# Side-chain preferences of a minibinder against a DUF3303 protein

A tyrosine on a loop of the target, the DUF3303 domain-containing protein from an Acidimicrobiia bacterium, marked the place where two helices of a 92-residue minibinder met its surface. All structures and binding changes described here were computed, and only experiments could confirm them.

Target sequence: MAETTEFLIVAPILPGKREAWHRMMREVTGPRYEEWADHHRRMGVSREVVWEQRLPGMDLAIVAIDGVDPEAILDKMTVSDHPFDIWFRDTIVSVTGYLETAPDEIPAPTLVGKFEARTQQ

Starting binder sequence: PPPTQEEEVARIAIKLARFHARALGVSDEAFARILRAVAAGEGEEEEETEQEKIARRTLRSLAEHWIIVFRGRVYTGREAQRHIVEYIRAHQ

Modelled complex:
């Protein structure tokens, strides 16, 4: 029984990259789903949910990952030479690289409630 | 002793920035050099290489636009960058 860690990122989708972002997501949720599932298994990710929020002047990717160790996940994603992982990493970076300026109109998420069942003491 | 949650967030944020920088062609050496320069409060310099400029832009983008949620706490990119600075200074 492994305890998982909640890890969530909110990142801008670069201007002009909305279609590339959609294409990537359609690929991994459609024809390349088994590769994406295999990717998750290899990285130690047990659950990933991806949202897109469209806002005037900026789209946001919201990515929630449950896994055993976020640092290990990021390390593995960074260095992997698996062909799918290379494509996936390069595509992620191409649509969320760096921005010169972003609107500050979007408030950060605020935790307003939490329940966790105790495991054992 | 186990790391504080803020130390863990700092390591996660560093690795997230390195993930982007490395995919953009930045060597680990250039990234580490820029990370130390940022933690020391050193601004841009004319003699920085292209890789170093990309690393600096990646760290700035994370600080300005990203939000990280970890173990029920929300960190703006600015807060995460502050924790990176503290982490590097404490672990030089």
């Amino acid at each position: 029984m492994a305890e998982t860690t909640e890890f969530l990122i909110v990142a801008p989708i670069l201007p002009g990259k909305r279609e590339a972002w959609h294409r990537m997501m359609r690929e991994v949720t459609g024809p390349r789903y088994e590769e994406w599932a295999d990717h998750h298994r290899r990285m130690g990710v047990s659950r990933e949910v991806v949202w897109e929020q469209r806002l005037p002047g900026m789209d946001l990717a919201i990515v929630a990952i449950d896994g055993v160790d976020p640092e290990a996940i990021l390390d593995k994603m960074t260095v992997s030479d698996h062909p799918f992982d290379i494509w996936f990493r390069d595509t992620i970076v191409s649509v969320t690289g760096y921005l010169e300026t972003a609107p500050d109109e979007i408030p950060a998420p605020t935790l307003v409630g939490k329940f966790e069942a105790r495991t054992q003491q | 002793p186990p790391p504080t949650q803020e130390e863990e967030v700092a390591r996660i944020a560093i690795k997230l920035a390195r993930f982007h920088a490395r995919a953009l062609g930045v060597s680990d050496e250039a990234f580490a050099r820029i990370l130390r320069a940022v933690a020391a409060g050193e601004g841009e310099e004319e003699e920085e290489t292209e890789q170093e400029k990309i690393a600096r832009r990646t760290l700035r983008s994370l600080a300005e636009h990203w939000i990280i949620v970890f173990r029920g706490r929300v960190y703006t990119g600015r807060e995460a960058q502050r924790h990176i600075v503290e982490y590097i200074r404490a672990h030089q």

That tyrosine, target Y98, lay against binder L24, R57 and S61. Along the binder's first helix, R11 and K15 formed salt bridges with an acidic patch at target E71 and D75, while I12, L16 and F19 covered mostly nonpolar surface. Binder H65 and W66 met the target around P12, and binder I67 and V69 paired through their backbones with a target strand at V10 and L8.

Each step mutated the best binder so far, here called the template.

## 1. R22V

Computed binding went up with R22V, and the variant became the template. On the first helix, the arginine had rested against target T78 and V79, whereas valine reached only T78. The gain therefore did not come from added contact. One possibility is that a long, flexible, charged side chain was costly to hold against this uncharged surface.

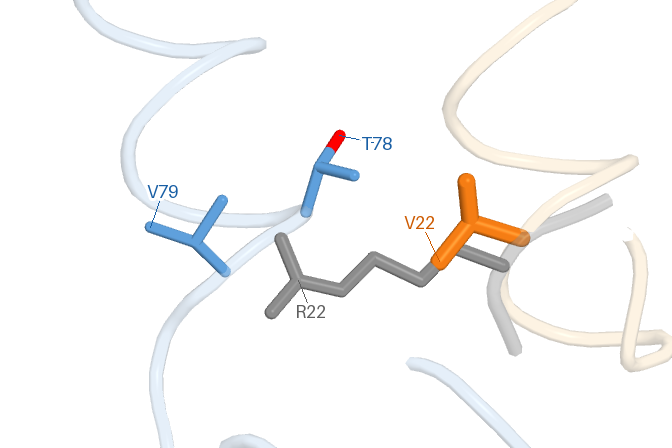
R22V beside target T78 and V79, with the old side chain in gray, the new one in orange and target residues in blue. Dashes in these pictures mark polar contacts in a single prediction; the text follows the consensus of the predictions, so the two can differ.

## 2. W66K and R73E

Together, W66K and R73E ranked far worse and were discarded. The tryptophan, in the loop before the binder's first strand, had covered target I9, A11 and P12, but lysine found no lasting partner. Neither residue at position 73, on the second strand, engaged the target consistently. Salt bridges from binder K15 to target E71 and binder R18 to target D75 also disappeared. Lost hydrophobic packing seemed the likelier cause, although this step did not separate the mutations.

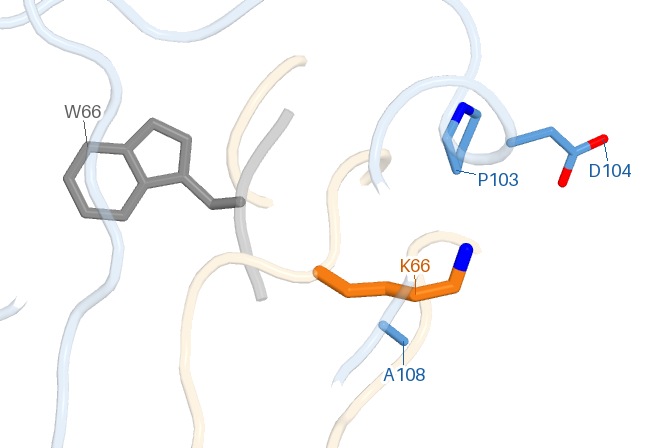
W66K with target P103, D104 and A108, the old binder being superposed on the new pose.

## 3. I12T and S61T

Predicted affinity was much lower with I12T and S61T, so neither was kept. On the first helix, I12 had contacted target F7 and P70, and the smaller, more polar threonine retained only F7. On the third helix, T61 added target L99 to the serine's contact with Y98. Weaker nonpolar packing at position 12 may have been responsible, but either mutation could have contributed.

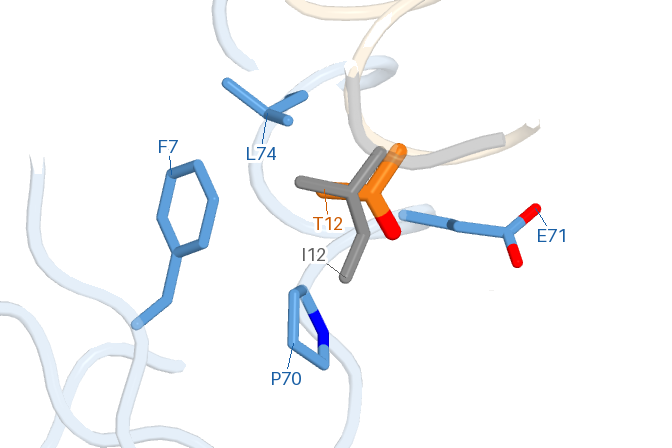
I12T among target F7, P70, E71 and L74.

## 4. S61N

S61N left computed binding essentially unchanged, and the template kept its serine. Asparagine leaned on target L99 instead of Y98. Exchanging one neighbor for another on the same target loop appeared to be an even trade.

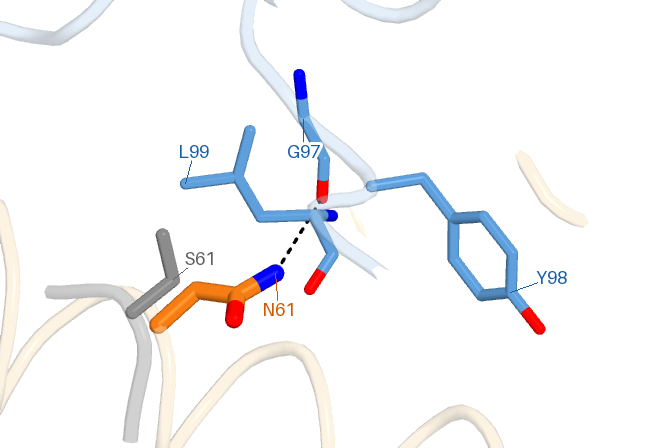
S61N next to target G97, Y98 and L99.

## 5. F19M

With F19M, computed binding went down sharply, and the mutation was dropped. The phenylalanine had projected from the first helix into a pocket lined by target M77, T78, R89, I92 and V93. The variant could not be placed reliably on the target, so the methionine's contacts were unknown. The pocket may have needed a broad, rigid ring, for which a flexible hydrophobic chain was a poor substitute.

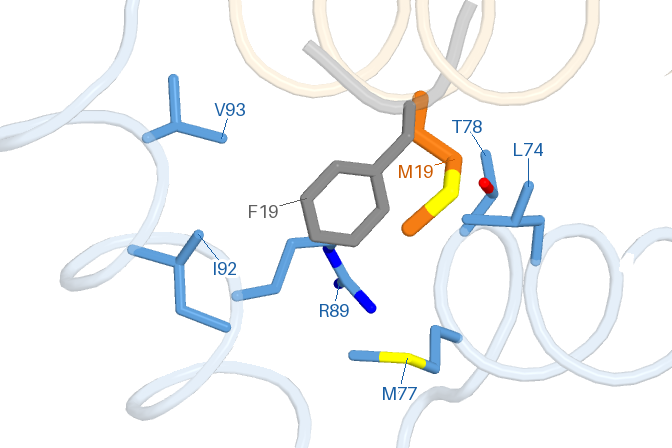
F19M, overlaid on the earlier design's pose, with target L74, M77, T78, R89, I92 and V93.

## 6. W66K

On its own, W66K ranked far worse and was rejected. The binder settled in a different position, with lysine against target Y98 and I106 in place of the tryptophan's partners I9, A11 and P12. The first helix also lost contacts, including that of binder L16 with target L74. This mutation was thus sufficient for a loss like that of step 2, probably because a charged chain could not replace an indole on nonpolar surface.

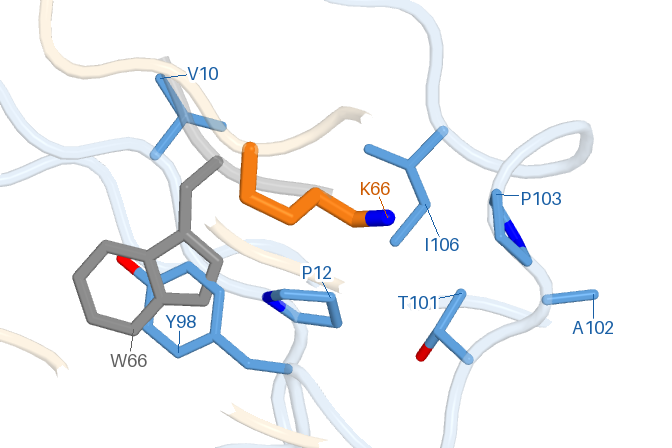
W66K with surrounding target residues, including V10, P12, Y98 and I106.

## 7. T58V

Predicted affinity was higher with T58V, which joined R22V in the template. Both residues at this third-helix position only grazed target Y98. Elsewhere, binder I12 and I68 lost contact with target F7, and binder K15 lost its salt bridge to target E71, so the contacts did not explain the gain. Replacing a hydroxyl with a methyl group may have improved the binder's own packing.

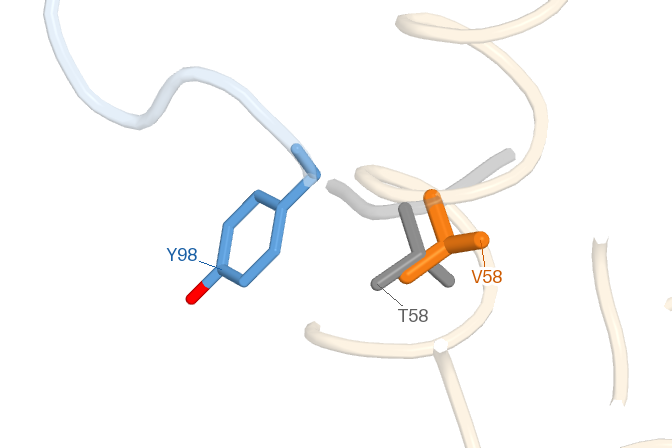
T58V near target Y98.

## 8. R57F

R57F lowered predicted affinity and was not retained. From the third helix, arginine had lain against target Y98 and formed a salt bridge with target E100. Phenylalanine touched both, along with L99, and binder W66 gained a hydrogen bond to the backbone of target G97. The added contacts apparently did not compensate for the lost charge pair.

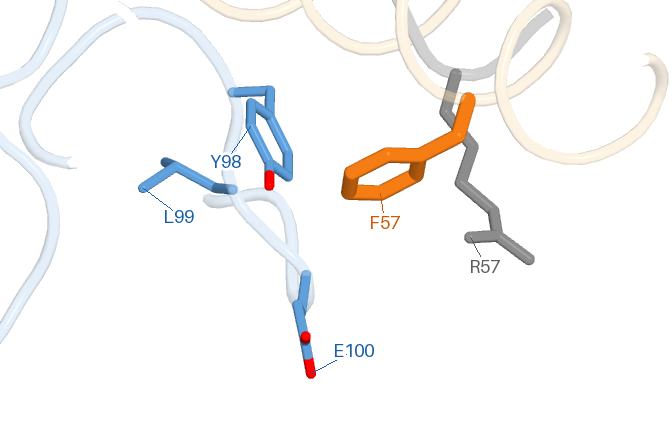
R57F alongside target Y98, L99 and E100.

## 9. K15D and E64V

The combination of K15D and E64V ranked far worse, leaving the template as it was. Binder K15 had contacted target E71, L74 and D75, forming a salt bridge with the last, while binder E64 on the third helix only skimmed target E105 and I106. No dependable arrangement emerged for the variant. Repulsion between aspartate and the acidic patch was a plausible cause, though the mutations were not tested separately.

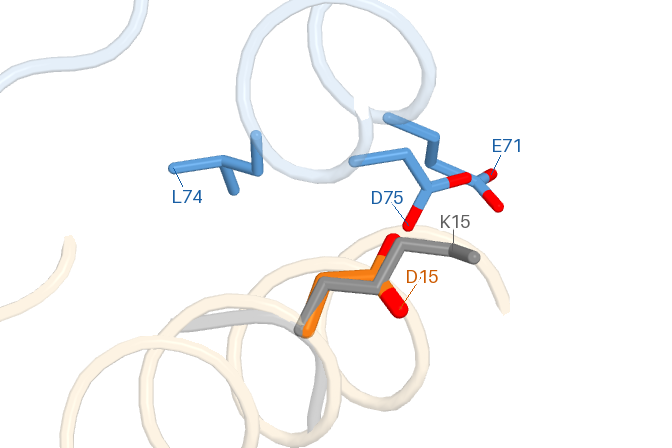
K15D, superposed on the earlier design's pose, with target E71, L74 and D75.

## 10. V22S and E64H

V22S with E64H made little difference to predicted affinity, and neither was adopted. Serine reduced the valine's contact with target T78 to a light touch, and histidine stayed as marginal to target E105 and I106 as glutamate had been. Unless the effects canceled, this suggested that step 1 owed more to removing arginine than to introducing valine.

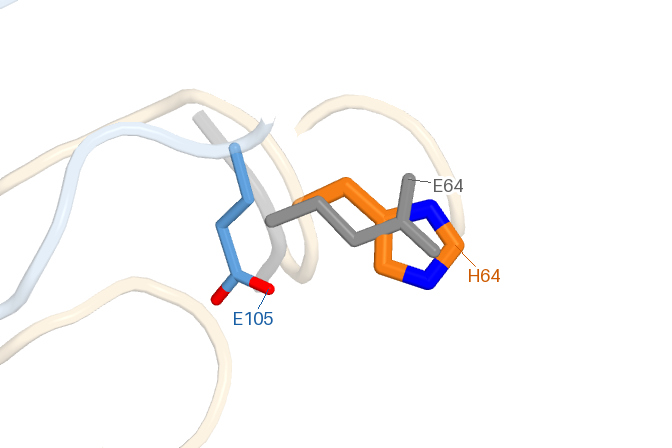
E64H near target E105.

## 11. E64Y

E64Y ranked about level with the template and was set aside. Where glutamate had merely brushed the target loop, tyrosine made a backbone-to-backbone hydrogen bond with target I106. Binder H65 also gained a hydrogen bond to the backbone of target P103. Such bonds may have yielded little because they replaced similar bonds to water.

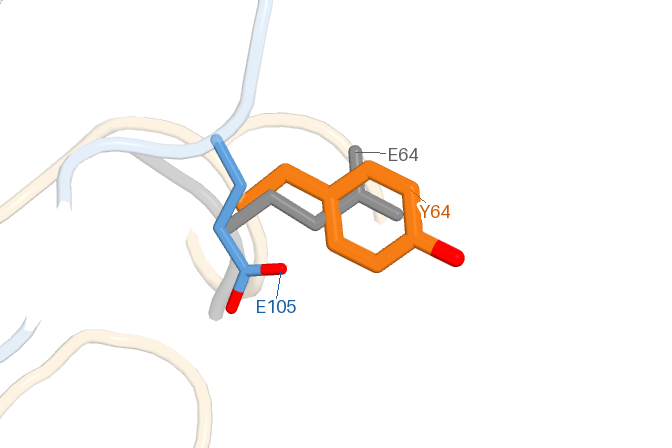
E64Y beside target E105.

## 12. F19I and R78N

Computed binding went down with F19I and R78N, and both were discarded. Isoleucine kept target T78 and R89 and reached L74, but gave up the ring's contacts with M77, I92 and V93. On the binder's fourth helix, asparagine hydrogen-bonded to target E105, which arginine had scarcely reached. An incompletely filled pocket would agree with step 5, although R78N could have shared in the loss.

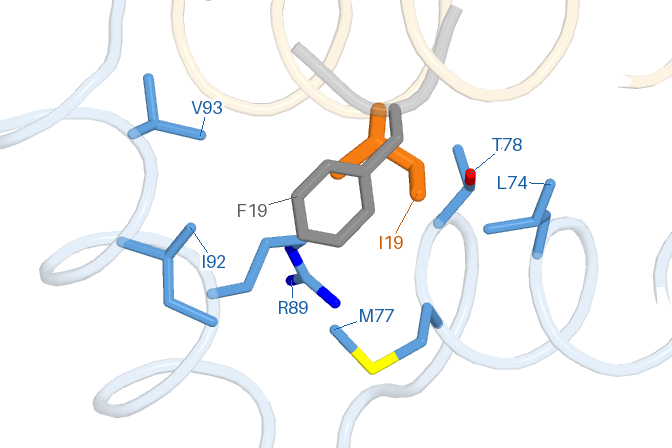
F19I among target L74, M77, T78, R89, I92 and V93.

## 13. H65I

The H65I variant ranked worse, so histidine stayed. At the end of the third helix, it had contacted target P12, L99, P103, E105 and I106, of which isoleucine kept only P12 and L99. This site mixed nonpolar side chains with loop backbone and acidic groups, and a purely hydrophobic residue may have suited it poorly.

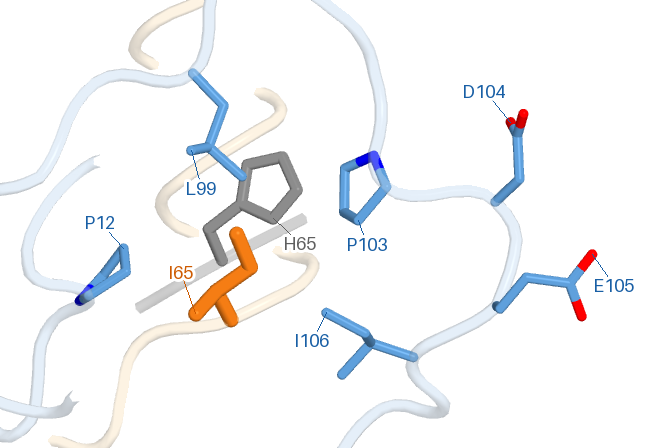
H65I with target P12, L99 and P103 through I106.

## 14. V22A and I67R

Pairing V22A with I67R gave much lower predicted affinity, and the template was unchanged. Alanine had only a glancing contact with target T78, the valine's partner. On the first strand, arginine preserved the backbone pairing with target V10 but exchanged P109 for I106 and A108, hydrogen-bonding to the I106 backbone. A long, charged chain may have fitted this nonpolar site badly, but its effect was not isolated.

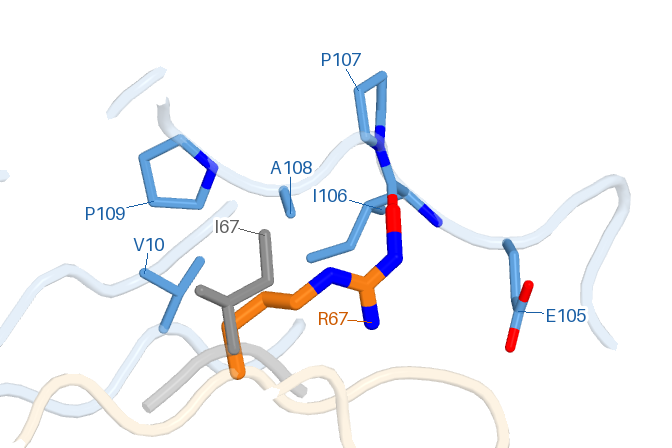
I67R with target V10 and E105 through P109.

## 15. H65V

Predicted affinity was lower with H65V, which was not carried forward. Valine held target P12, L99 and I106 but lacked the histidine's contacts with P103 and E105. As with isoleucine, the absence of a polar group offered a possible explanation.

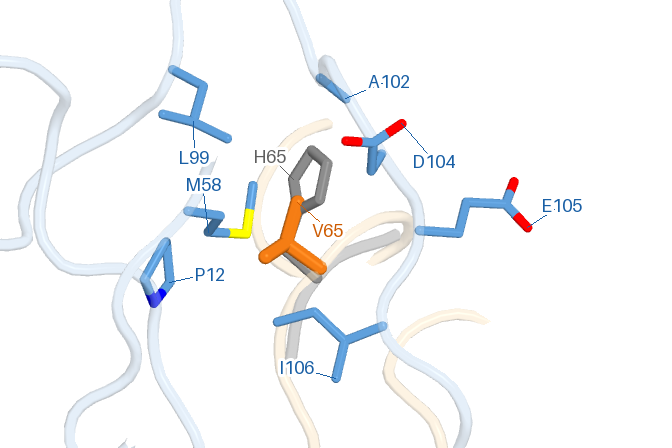
H65V amid target residues including P12, L99, E105 and I106.

## 16. E8R and I67T

E8R and I67T together raised computed binding, and both entered the template. On the first helix, E8 had lacked a stable partner, whereas arginine formed salt bridges with target D69 and E71. Threonine kept the isoleucine's backbone bond to target V10 and its packing with V10 and P109. Binder R71 gained a backbone bond to target E6, and binder I12 and F70 gained contacts with target F7 and P70, respectively. Charge reversal beside the acidic patch was the most evident explanation, though the result belonged to the pair.

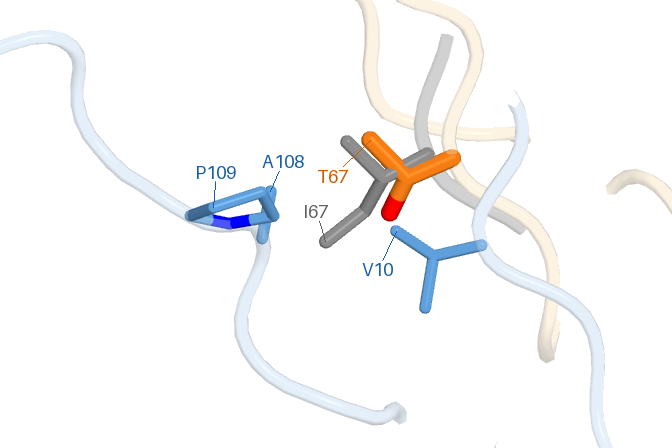
I67T beside target V10, A108 and P109.

## 17. E64R

Computed binding held roughly steady with E64R, and glutamate was retained. It had lightly touched target A102, E105 and I106, while arginine skirted E100 and P103 through I106. No salt bridge formed, suggesting that simply placing a positive charge near this acidic loop was not enough.

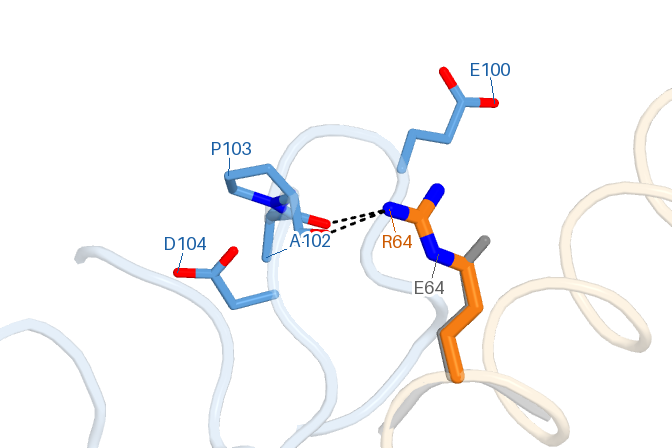
E64R near target E100, A102, P103 and D104.

## 18. H65T

H65T ranked about the same as the template and was not adopted. Threonine reproduced the histidine's contacts with target P12, L99, A102 and I106. Since it resembles valine in shape but carries a hydroxyl, polarity may have mattered more than size here. The comparison was imperfect, however, because valine had been tested on an earlier template.

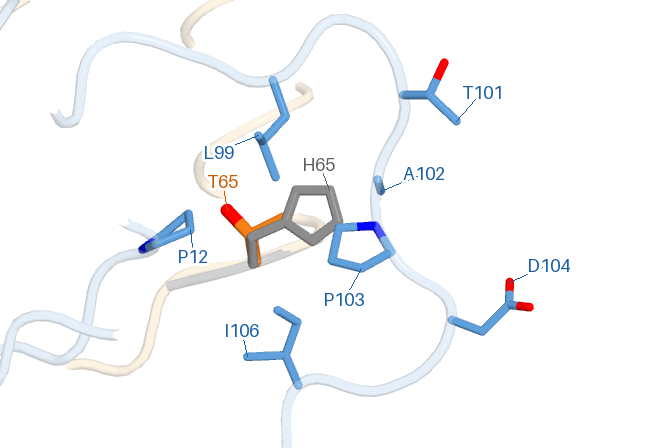
H65T amid target residues including P12, L99, A102 and I106.

## 19. E64Y

Repeated on the updated template, E64Y left predicted affinity about where it was and was not kept. A backbone hydrogen bond with target I106 again replaced the glutamate's faint contacts. As in step 11, the position appeared too peripheral for this to matter.

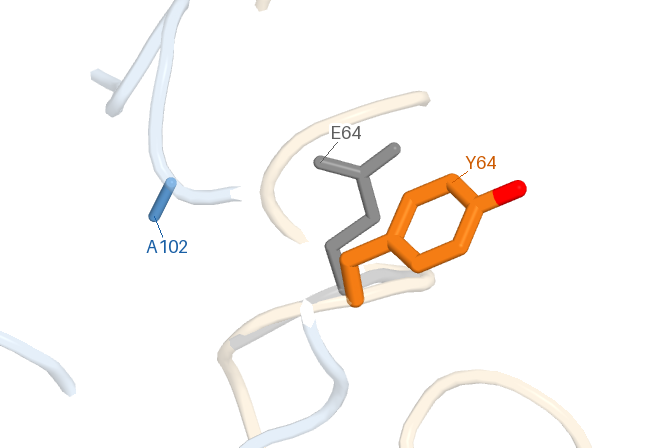
E64Y near target A102.

## The resulting design and what the target favored

The best design was that of step 16, which carried E8R, R22V, T58V and I67T and ranked far better than the starting binder.

Final binder sequence: PPPTQEERVARIAIKLARFHAVALGVSDEAFARILRAVAAGEGEEEEETEQEKIARRVLRSLAEHWTIVFRGRVYTGREAQRHIVEYIRAHQ

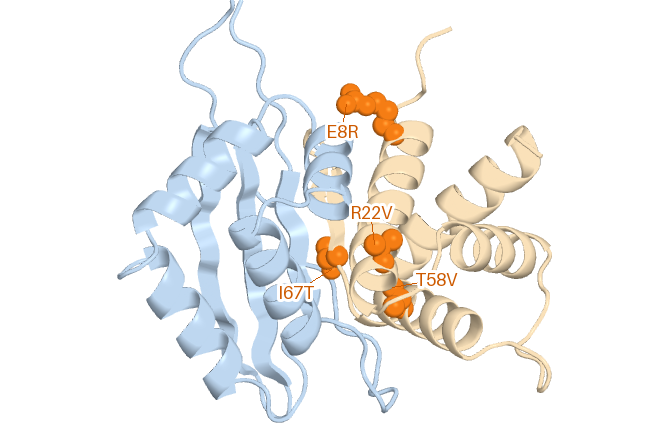
The final complex, with the target in pale blue, the binder in pale orange and side chains that differ from the start as orange spheres.

The predictions favored aromatic anchors on the binder: F19 in the pocket around target M77, I92 and V93, and W66 over target I9, A11 and P12. Methionine at the first or lysine at the second was enough for a large loss of computed binding. Beside these anchors, the binder's first strand paired with the target backbone at L8 and V10. Isoleucine or threonine was accommodated at binder position 67, whereas arginine there, like threonine at position 12, appeared only in a pair that ranked far worse.

Positive charge was favored where it formed salt bridges, with binder R8, R11 and K15 facing target D69, E71 and D75, and acidic residues on that face appeared best avoided. Beside target Y98 and E100, arginine was preferred to phenylalanine at binder position 57.

Elsewhere on the binder, the predictions favored a short side chain over arginine at 22, valine over threonine at 58, and polar histidine or threonine rather than isoleucine or valine at 65. Position 64 tolerated several side chains without benefit. Overall, the predictions rewarded intact aromatic anchors and matched charges, while extra contacts along the target's loop brought no clear return.